Mutating a nanobody against a bacterial DUF3850 protein

The starting design is a 116-residue nanobody (VHH) that uses all three CDR loops to meet a bacterial DUF3850 domain-containing protein.

Target sequence: MKKHMLKIYPEFFEAVLSGDKPFEVRDNFRRDFQKGDQVCLIEFDPYLPLVVGPNDGQSGRSIVADISYVTGFEQKEGYVVIGLKNIRAGATT

Starting design: QVQLVESGGGLVQPGGRLRLSCAASGFSSDPYEMQWYRQSPGTERELVAAINFDNGKTDYGDSVKGRFTISRDNAKTTVYLEMNSLKPEDTATYYCSAMGDYREYWGRGTQVTVSS

Structure prediction before any mutation:
Amino acid sequence: MKKHMLKIYPEFFEAVLSGDKPFEVRDNFRRDFQKGDQVCLIEFDPYLPLVVGPNDGQSGRSIVADISYVTGFEQKEGYVVIGLKNIRAGATT
Amino acid sequence: QVQLVESGGGLVQPGGRLRLSCAASGFSSDPYEMQWYRQSPGTERELVAAINFDNGKTDYGDSVKGRFTISRDNAKTTVYLEMNSLKPEDTATYYCSAMGDYREYWGRGTQVTVSS
């Protein structure tokens, strides 16, 4: 089981956390997403400036979920839809 | 505290080469991924290269494919960017980033200038 770490914008973070968006569409060029892997979605605000240190556009919130399904069907080349289950709040940093 | 320190930037002639290094410290374990980004004044930051620490797979921005190579040191949390066939349009501040310990971390950048 691998643990993937991905950035996610605040509006999509809230949608995933609420259960409204139990999936992600991501490139899979190097990540090798597999059913049974875990994903950590790290909330990132794109409007905050880049800084060195722990508060570099990141709220400190994360989501952890298990990958239930992976499909490239009808997706742009190199992209997959990953289905998410067991969605829960992750560690706060 | 996690720190990323880039080095190896400088002034080089068109067609030349440079090797950038990014040393990471303070992670509790290896990061998930490390990346190189670059930014020129007035532009958005763009991905140059990425390496996944679990499987060693890499990815590159279209403008650098075939000229740049990202690699890692197996014994240290350090990545390198080998830059060959440099062009004036490669002139930028190059930033290292790492995704690990539930955060993305950034270095302060190193300047690369390609000019006659």

Numbering is sequential along each chain, with no antibody scheme applied. CDR1 rests on the target's strand from Lys3 to Met5, CDR2 gathers around its loop residue Arg30, and CDR3 reaches from that strand to Gln58 and Thr93. All structures and outcomes here are a model's predictions, plausible but never checked by experiment. Every mutation is made in the binder's running best, initially the starting design.

1. Met99 to Trp changes a CDR3 residue that packs on the target's Met5, Leu6, Lys7 and Ile42. The mutation has essentially no predicted effect on binding and is not kept. The pose shifts, Trp99 retains only Met5, and hydrogen bonds to His4 and Arg30 disappear. New packing by the binder's Tyr102 on Val64 and Gly90 may compensate.

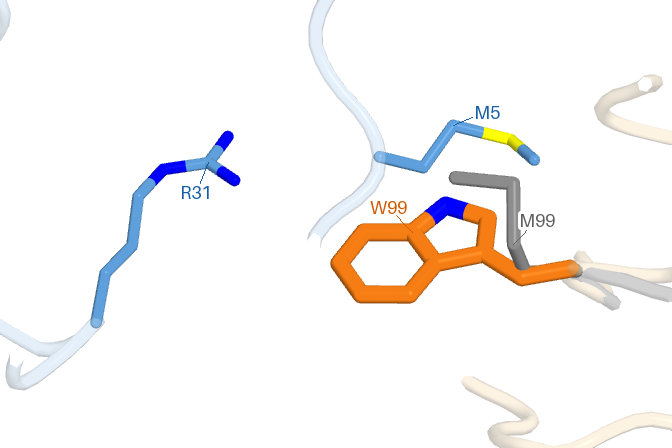
Met99 to Trp near Met5 and Arg31, with the old binder laid onto the new pose; close-ups show old side chains gray, new ones orange and target residues blue. Throughout, dashed lines are the polar contacts of just the one model drawn; only those that persist from model to model count as bonds in the text.

2. Glu33 to Pro comes with Asn52 to Ser. Glu33 forms a salt bridge with the target's Arg30, and Asn52 hydrogen-bonds to that residue's backbone. This mutant should bind far less avidly than the running best, by the model's estimate. No reliable pose emerges. Losing the charge pair is a plausible cause, but the two mutations cannot be separated.

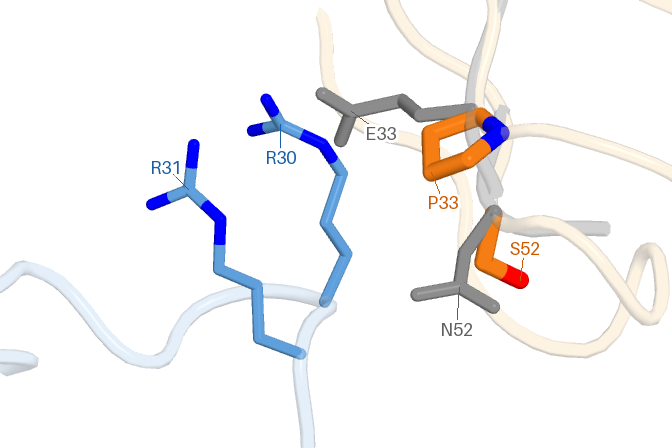
Glu33 to Pro and Asn52 to Ser, overlaid on the earlier pose near Arg30 and Arg31.

3. Tyr32 to Ile replaces a CDR1 ring that lies on the target's Lys3, His4 and Met5 and hydrogen-bonds to His4. For this variant, predicted affinity improves, and it becomes the running best. Ile32 covers the same three residues without the hydrogen bond, while the binder's Met99 loses touch with Lys7. The contacts do not explain the gain, though a compact hydrophobic group may fit the strand better.

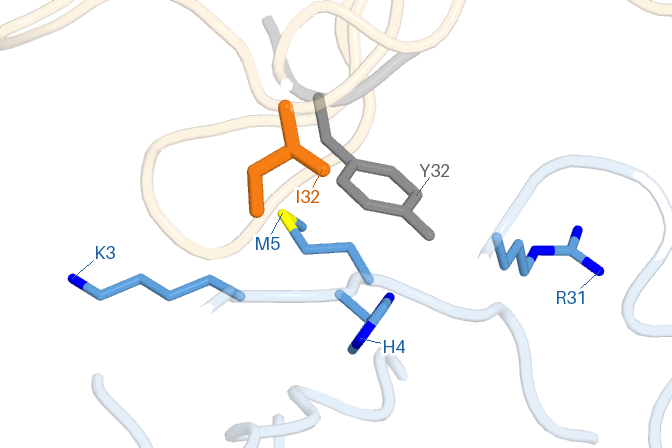
Tyr32 to Ile beside Lys3, His4, Met5 and Arg31.

4. Asp54 to Glu is paired with Met99 to Trp. Asp54 forms a salt bridge with the target's Lys2, and Met99 contacts Met5, Leu6 and Ile42. The variant is predicted to be a worse binder than the running best. Glu54 trades the bridge for packing on Lys3, and Trp99 touches Met5 and Arg31. Tryptophan was neutral earlier, which casts suspicion on Glu54, but the background now differs.

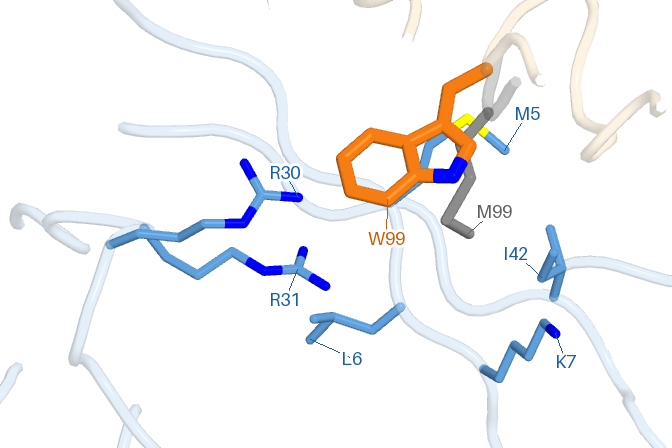
Met99 to Trp among Met5, Leu6, Lys7, Arg30, Arg31 and Ile42.

5. Asp59 to Leu accompanies Glu104 to Asp. Asp59 pairs with the target's Arg30; Glu104 pairs with Lys7, makes a backbone hydrogen bond to Gln58 and sits near the like-charged Asp56. Swapped into the running best, these changes severely impair predicted binding. The model cannot place the binder with confidence. Two salt bridges are at risk, and either could matter.

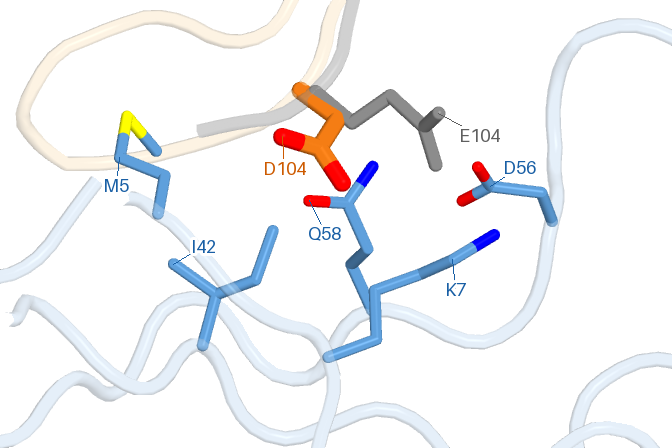
Glu104 to Asp, overlaid on the earlier pose near Lys7, Asp56 and Gln58.

6. Glu33 to Tyr is combined with Asn52 to Leu. Glu33 bridges to the target's Arg30, while Asn52 now only grazes Arg30 and Arg31. When introduced into this binder, the pair is expected to weaken binding greatly, and it yields no dependable pose. Both mutants lacking Glu33 fare badly, suggesting its charge matters, although both also alter position 52.

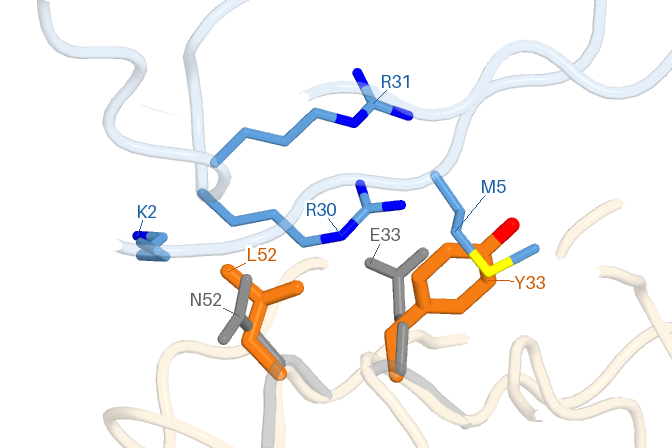
Glu33 to Tyr and Asn52 to Leu, overlaid on the earlier pose near Arg30 and Arg31.

7. Glu104 to Asp, on its own, shortens the acid that pairs with the target's Lys7 by one carbon. The mutant is predicted to bind far less avidly than the running best. Its placement is uncertain. Since the charge is preserved, reach probably matters. This mutation could account for mutant 5 by itself, leaving the role of Asp59 open.

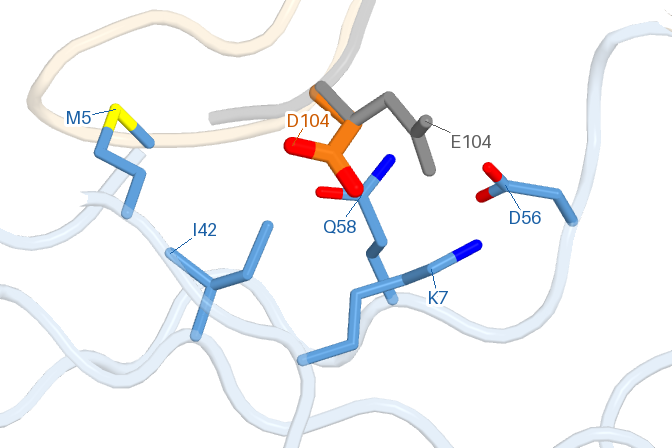
Glu104 to Asp, overlaid on the earlier pose near Met5, Lys7, Ile42, Asp56 and Gln58.

8. Arg103 to His alters a CDR3 residue that packs on the target's Gln58 and Thr93 and hydrogen-bonds to Thr93. For this variant, computed affinity declines. His103 touches both residues and hydrogen-bonds to each, so the contacts alone do not explain the loss. Arginine's length or positive charge may count.

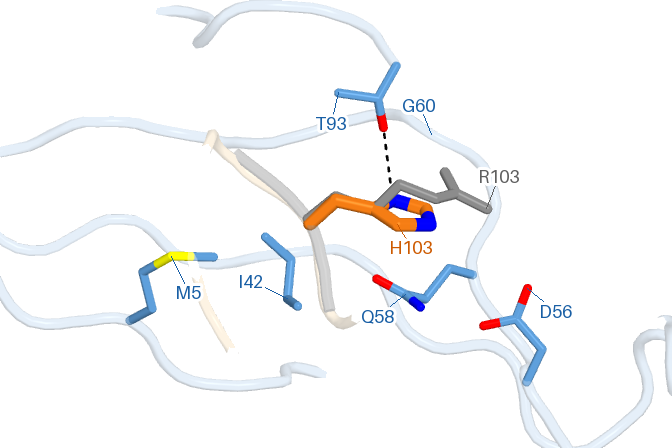
Arg103 to His near Asp56, Gln58 and Thr93.

9. Glu104 to Thr removes the acid facing the target's Lys7. The variant is modelled as a far worse binder than the running best. Thr104 touches Lys7 without a salt bridge, and the pose shifts: the binder's framework residues Gln35 and Tyr37 meet Lys7, while Ile32 leaves Lys3 and His4. Together with the aspartate result, this suggests that a long acid holds the binder in register.

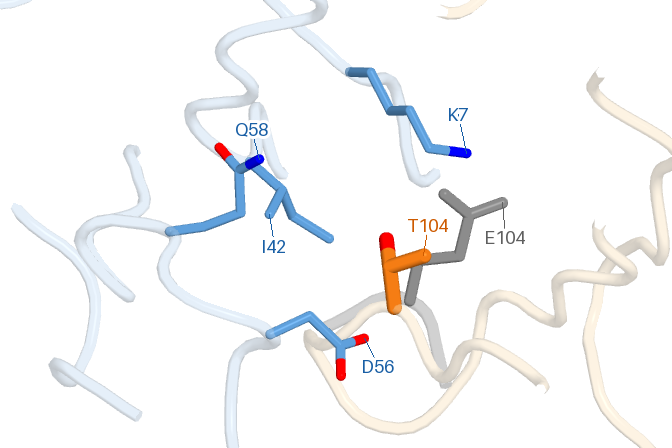
Glu104 to Thr near Lys7, Ile42, Asp56 and Gln58.

10. Arg103 to Ile puts a branched hydrocarbon where arginine meets the target's Gln58 and Thr93. Swapped into the running best, the change sharply reduces predicted binding. No trustworthy pose results. Isoleucine's side chain cannot hydrogen-bond, which likely suits these polar partners poorly.

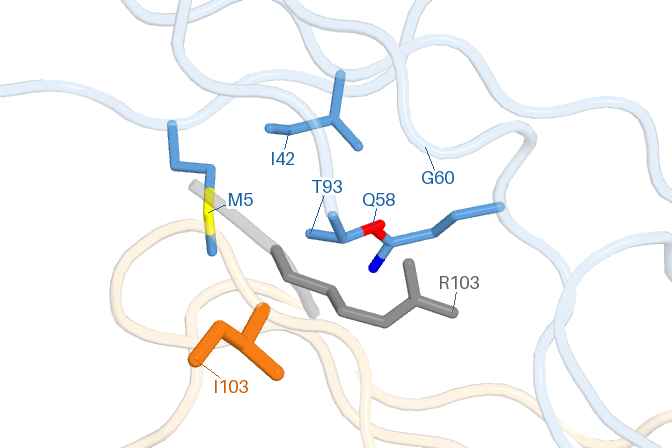
Arg103 to Ile near Ile42, Gln58 and Thr93.

11. Met99 to Arg brings a charge to the position packed against the target's Met5, Leu6 and Ile42. When introduced into this binder, it is expected to impair binding severely. The model finds no convincing arrangement. A cation is probably costly on this hydrophobic patch beside Lys7, where uncharged tryptophan was tolerated in the starting design.

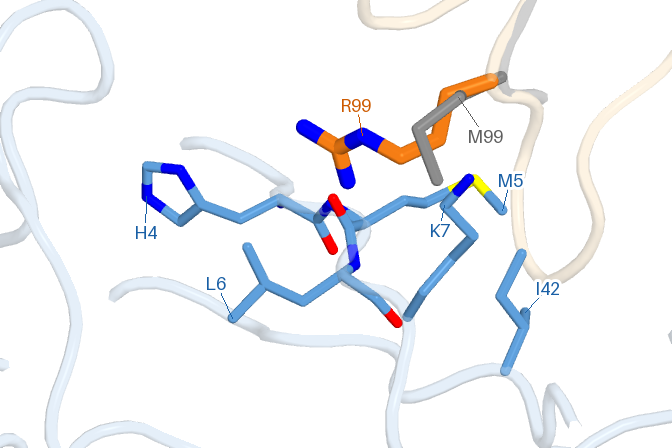
Met99 to Arg, overlaid on the earlier pose near Met5, Leu6, Lys7 and Ile42.

12. Lys57 to Glu reverses the charge of a CDR2 residue resting on the target's Arg30. The mutant is predicted to bind less avidly than the running best. Glu57 hardly reaches Arg30, and the binder's Ile32, Ala50 and Asp54 each lose a packing contact. Lysine's long chain may be what helps here; an opposite charge nearby does not guarantee a salt bridge.

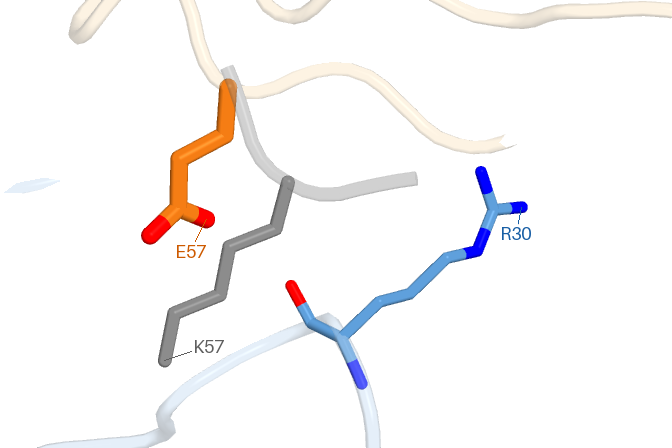
Lys57 to Glu beside Arg30.

13. Arg103 to Leu again replaces the side chain that contacts the target's Gln58 and hydrogen-bonds to Thr93. For this variant, predicted affinity falls steeply, and the pose is unresolved. Leucine branches farther from the backbone than isoleucine yet fares similarly, pointing to lost polarity or reach more than to shape.

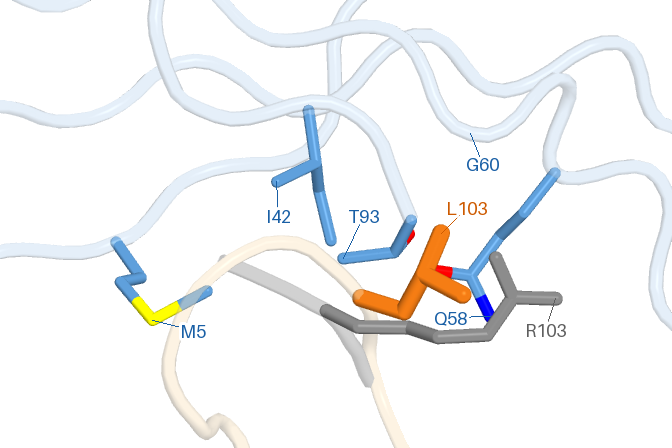
Arg103 to Leu, overlaid on the earlier pose near Ile42, Gln58 and Thr93.

14. Asn55 to Tyr joins Tyr102 to Ala. Asn55 hydrogen-bonds to the backbone of the target's Arg30, and Tyr102 lies on Cys40 and Ala91. The variant is computed to be a worse binder than the running best. Tyr55 packs on Lys2, the binder's Asp54 loses its salt bridge there, and Ala102 only brushes its neighbors. Either mutation could be responsible.

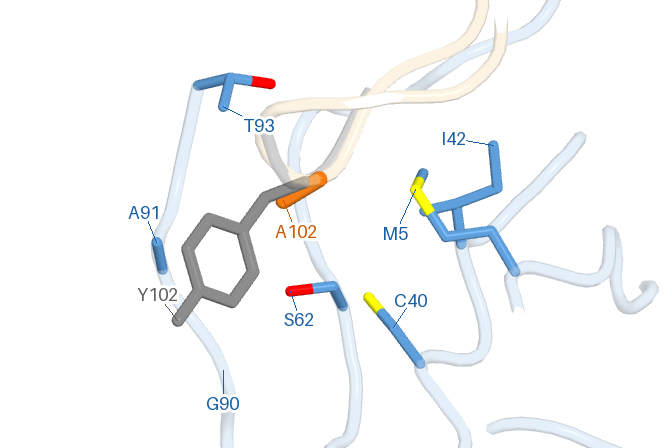
Tyr102 to Ala near Met5, Cys40, Ile42, Ala91 and Thr93.

15. Met99 to Ser comes with Arg103 to Tyr. Met99 covers the target's Met5, Leu6 and Ile42, while Arg103 meets Gln58 and Thr93. Swapped into the running best, the changes greatly weaken predicted binding. No credible pose is found. Serine offers little hydrophobic surface and tyrosine lacks arginine's charge, but their effects cannot be told apart.

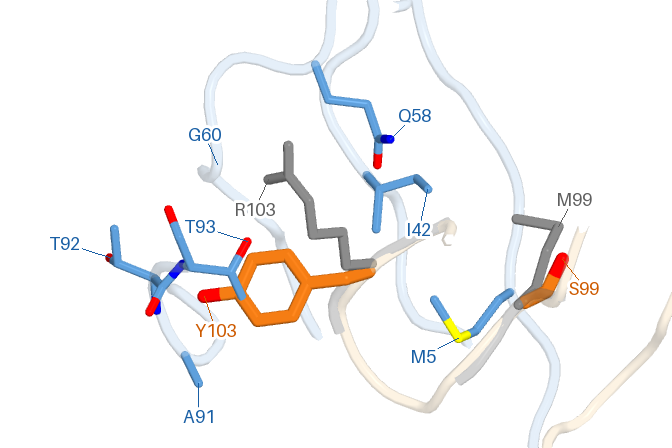
Met99 to Ser and Arg103 to Tyr, overlaid on the earlier pose near Met5, Ile42, Gln58 and Thr93.

16. Asn52 to Tyr is paired with Asp101 to Asn. Asn52 grazes the target's Arg30 and Arg31, and Asp101 only skims Met5 and Thr93. When introduced into this binder, the pair improves predicted binding, giving a new running best. Tyr52 packs on His4, Arg30 and Arg31 and hydrogen-bonds to His4, while Asn101 remains peripheral. The ring plausibly fills a gap, but removing a charge at position 101 may also contribute.

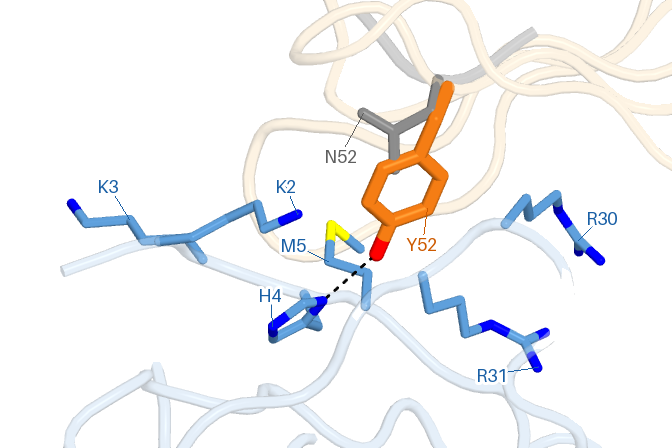
Asn52 to Tyr near His4, Arg30 and Arg31.

17. Ile32 to Asn makes the side chain on the target's Lys3, His4 and Met5 polar. The mutant is expected to bind far less avidly than the running best. Asn32 keeps Met5 and hydrogen-bonds to the Lys3 backbone, but the binder's Tyr52 stops packing on His4 and Met99 leaves Ile42. A new bridge from Glu33 to the target's Arg31 does not make up for this. Across tyrosine, isoleucine and asparagine, nonpolar fit seems to matter more than hydrogen bonding.

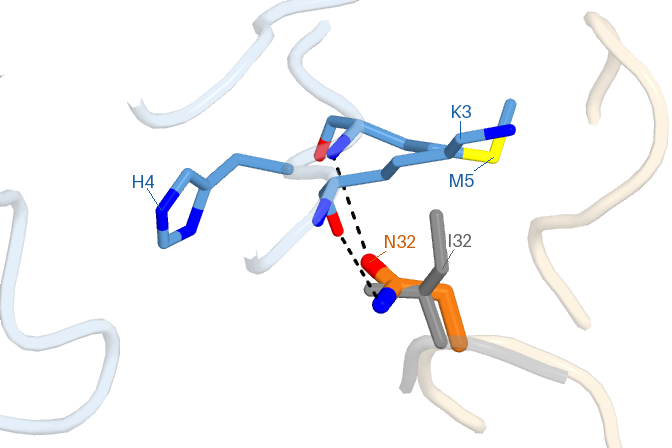
Ile32 to Asn beside Lys3, His4 and Met5.

The overall best is mutant 16, carrying Tyr32 to Ile, Asn52 to Tyr and Asp101 to Asn. It is predicted to bind far better than the starting design, with moderate confidence in the modelled interface.

Final design: QVQLVESGGGLVQPGGRLRLSCAASGFSSDPIEMQWYRQSPGTERELVAAIYFDNGKTDYGDSVKGRFTISRDNAKTTVYLEMNSLKPEDTATYYCSAMGNYREYWGRGTQVTVSS

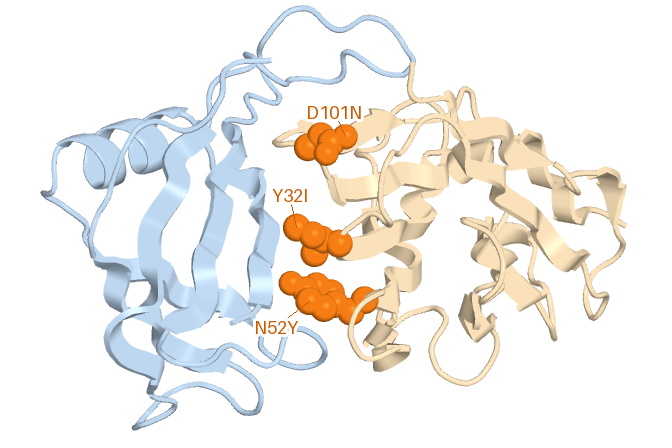
The final complex, with the target pale blue, the binder pale orange and side chains that differ from the start as orange spheres.

Against the target's strand from Lys3 to Leu6, the predictions favor hydrophobic side chains: isoleucine at binder position 32, and methionine at 99, which also reaches Ile42. They favor tyrosine at 52, between the target's His4 and Arg30, though it was tested only alongside Asn101.

The target's basic residues appear to want well-placed acids. The clearest case is the binder's Glu104, which needs its full length to serve Lys7. Glu33 and Asp59 at Arg30, and Asp54 at Lys2, also form salt bridges, but were changed only in double mutants. The predictions further favor arginine at 103, against Gln58 and Thr93, and lysine at 57, along Arg30.

They argue against shortening or neutralizing Glu104, placing a hydrocarbon side chain at 103, adding an acid at 57, and putting arginine at 99 or asparagine at 32.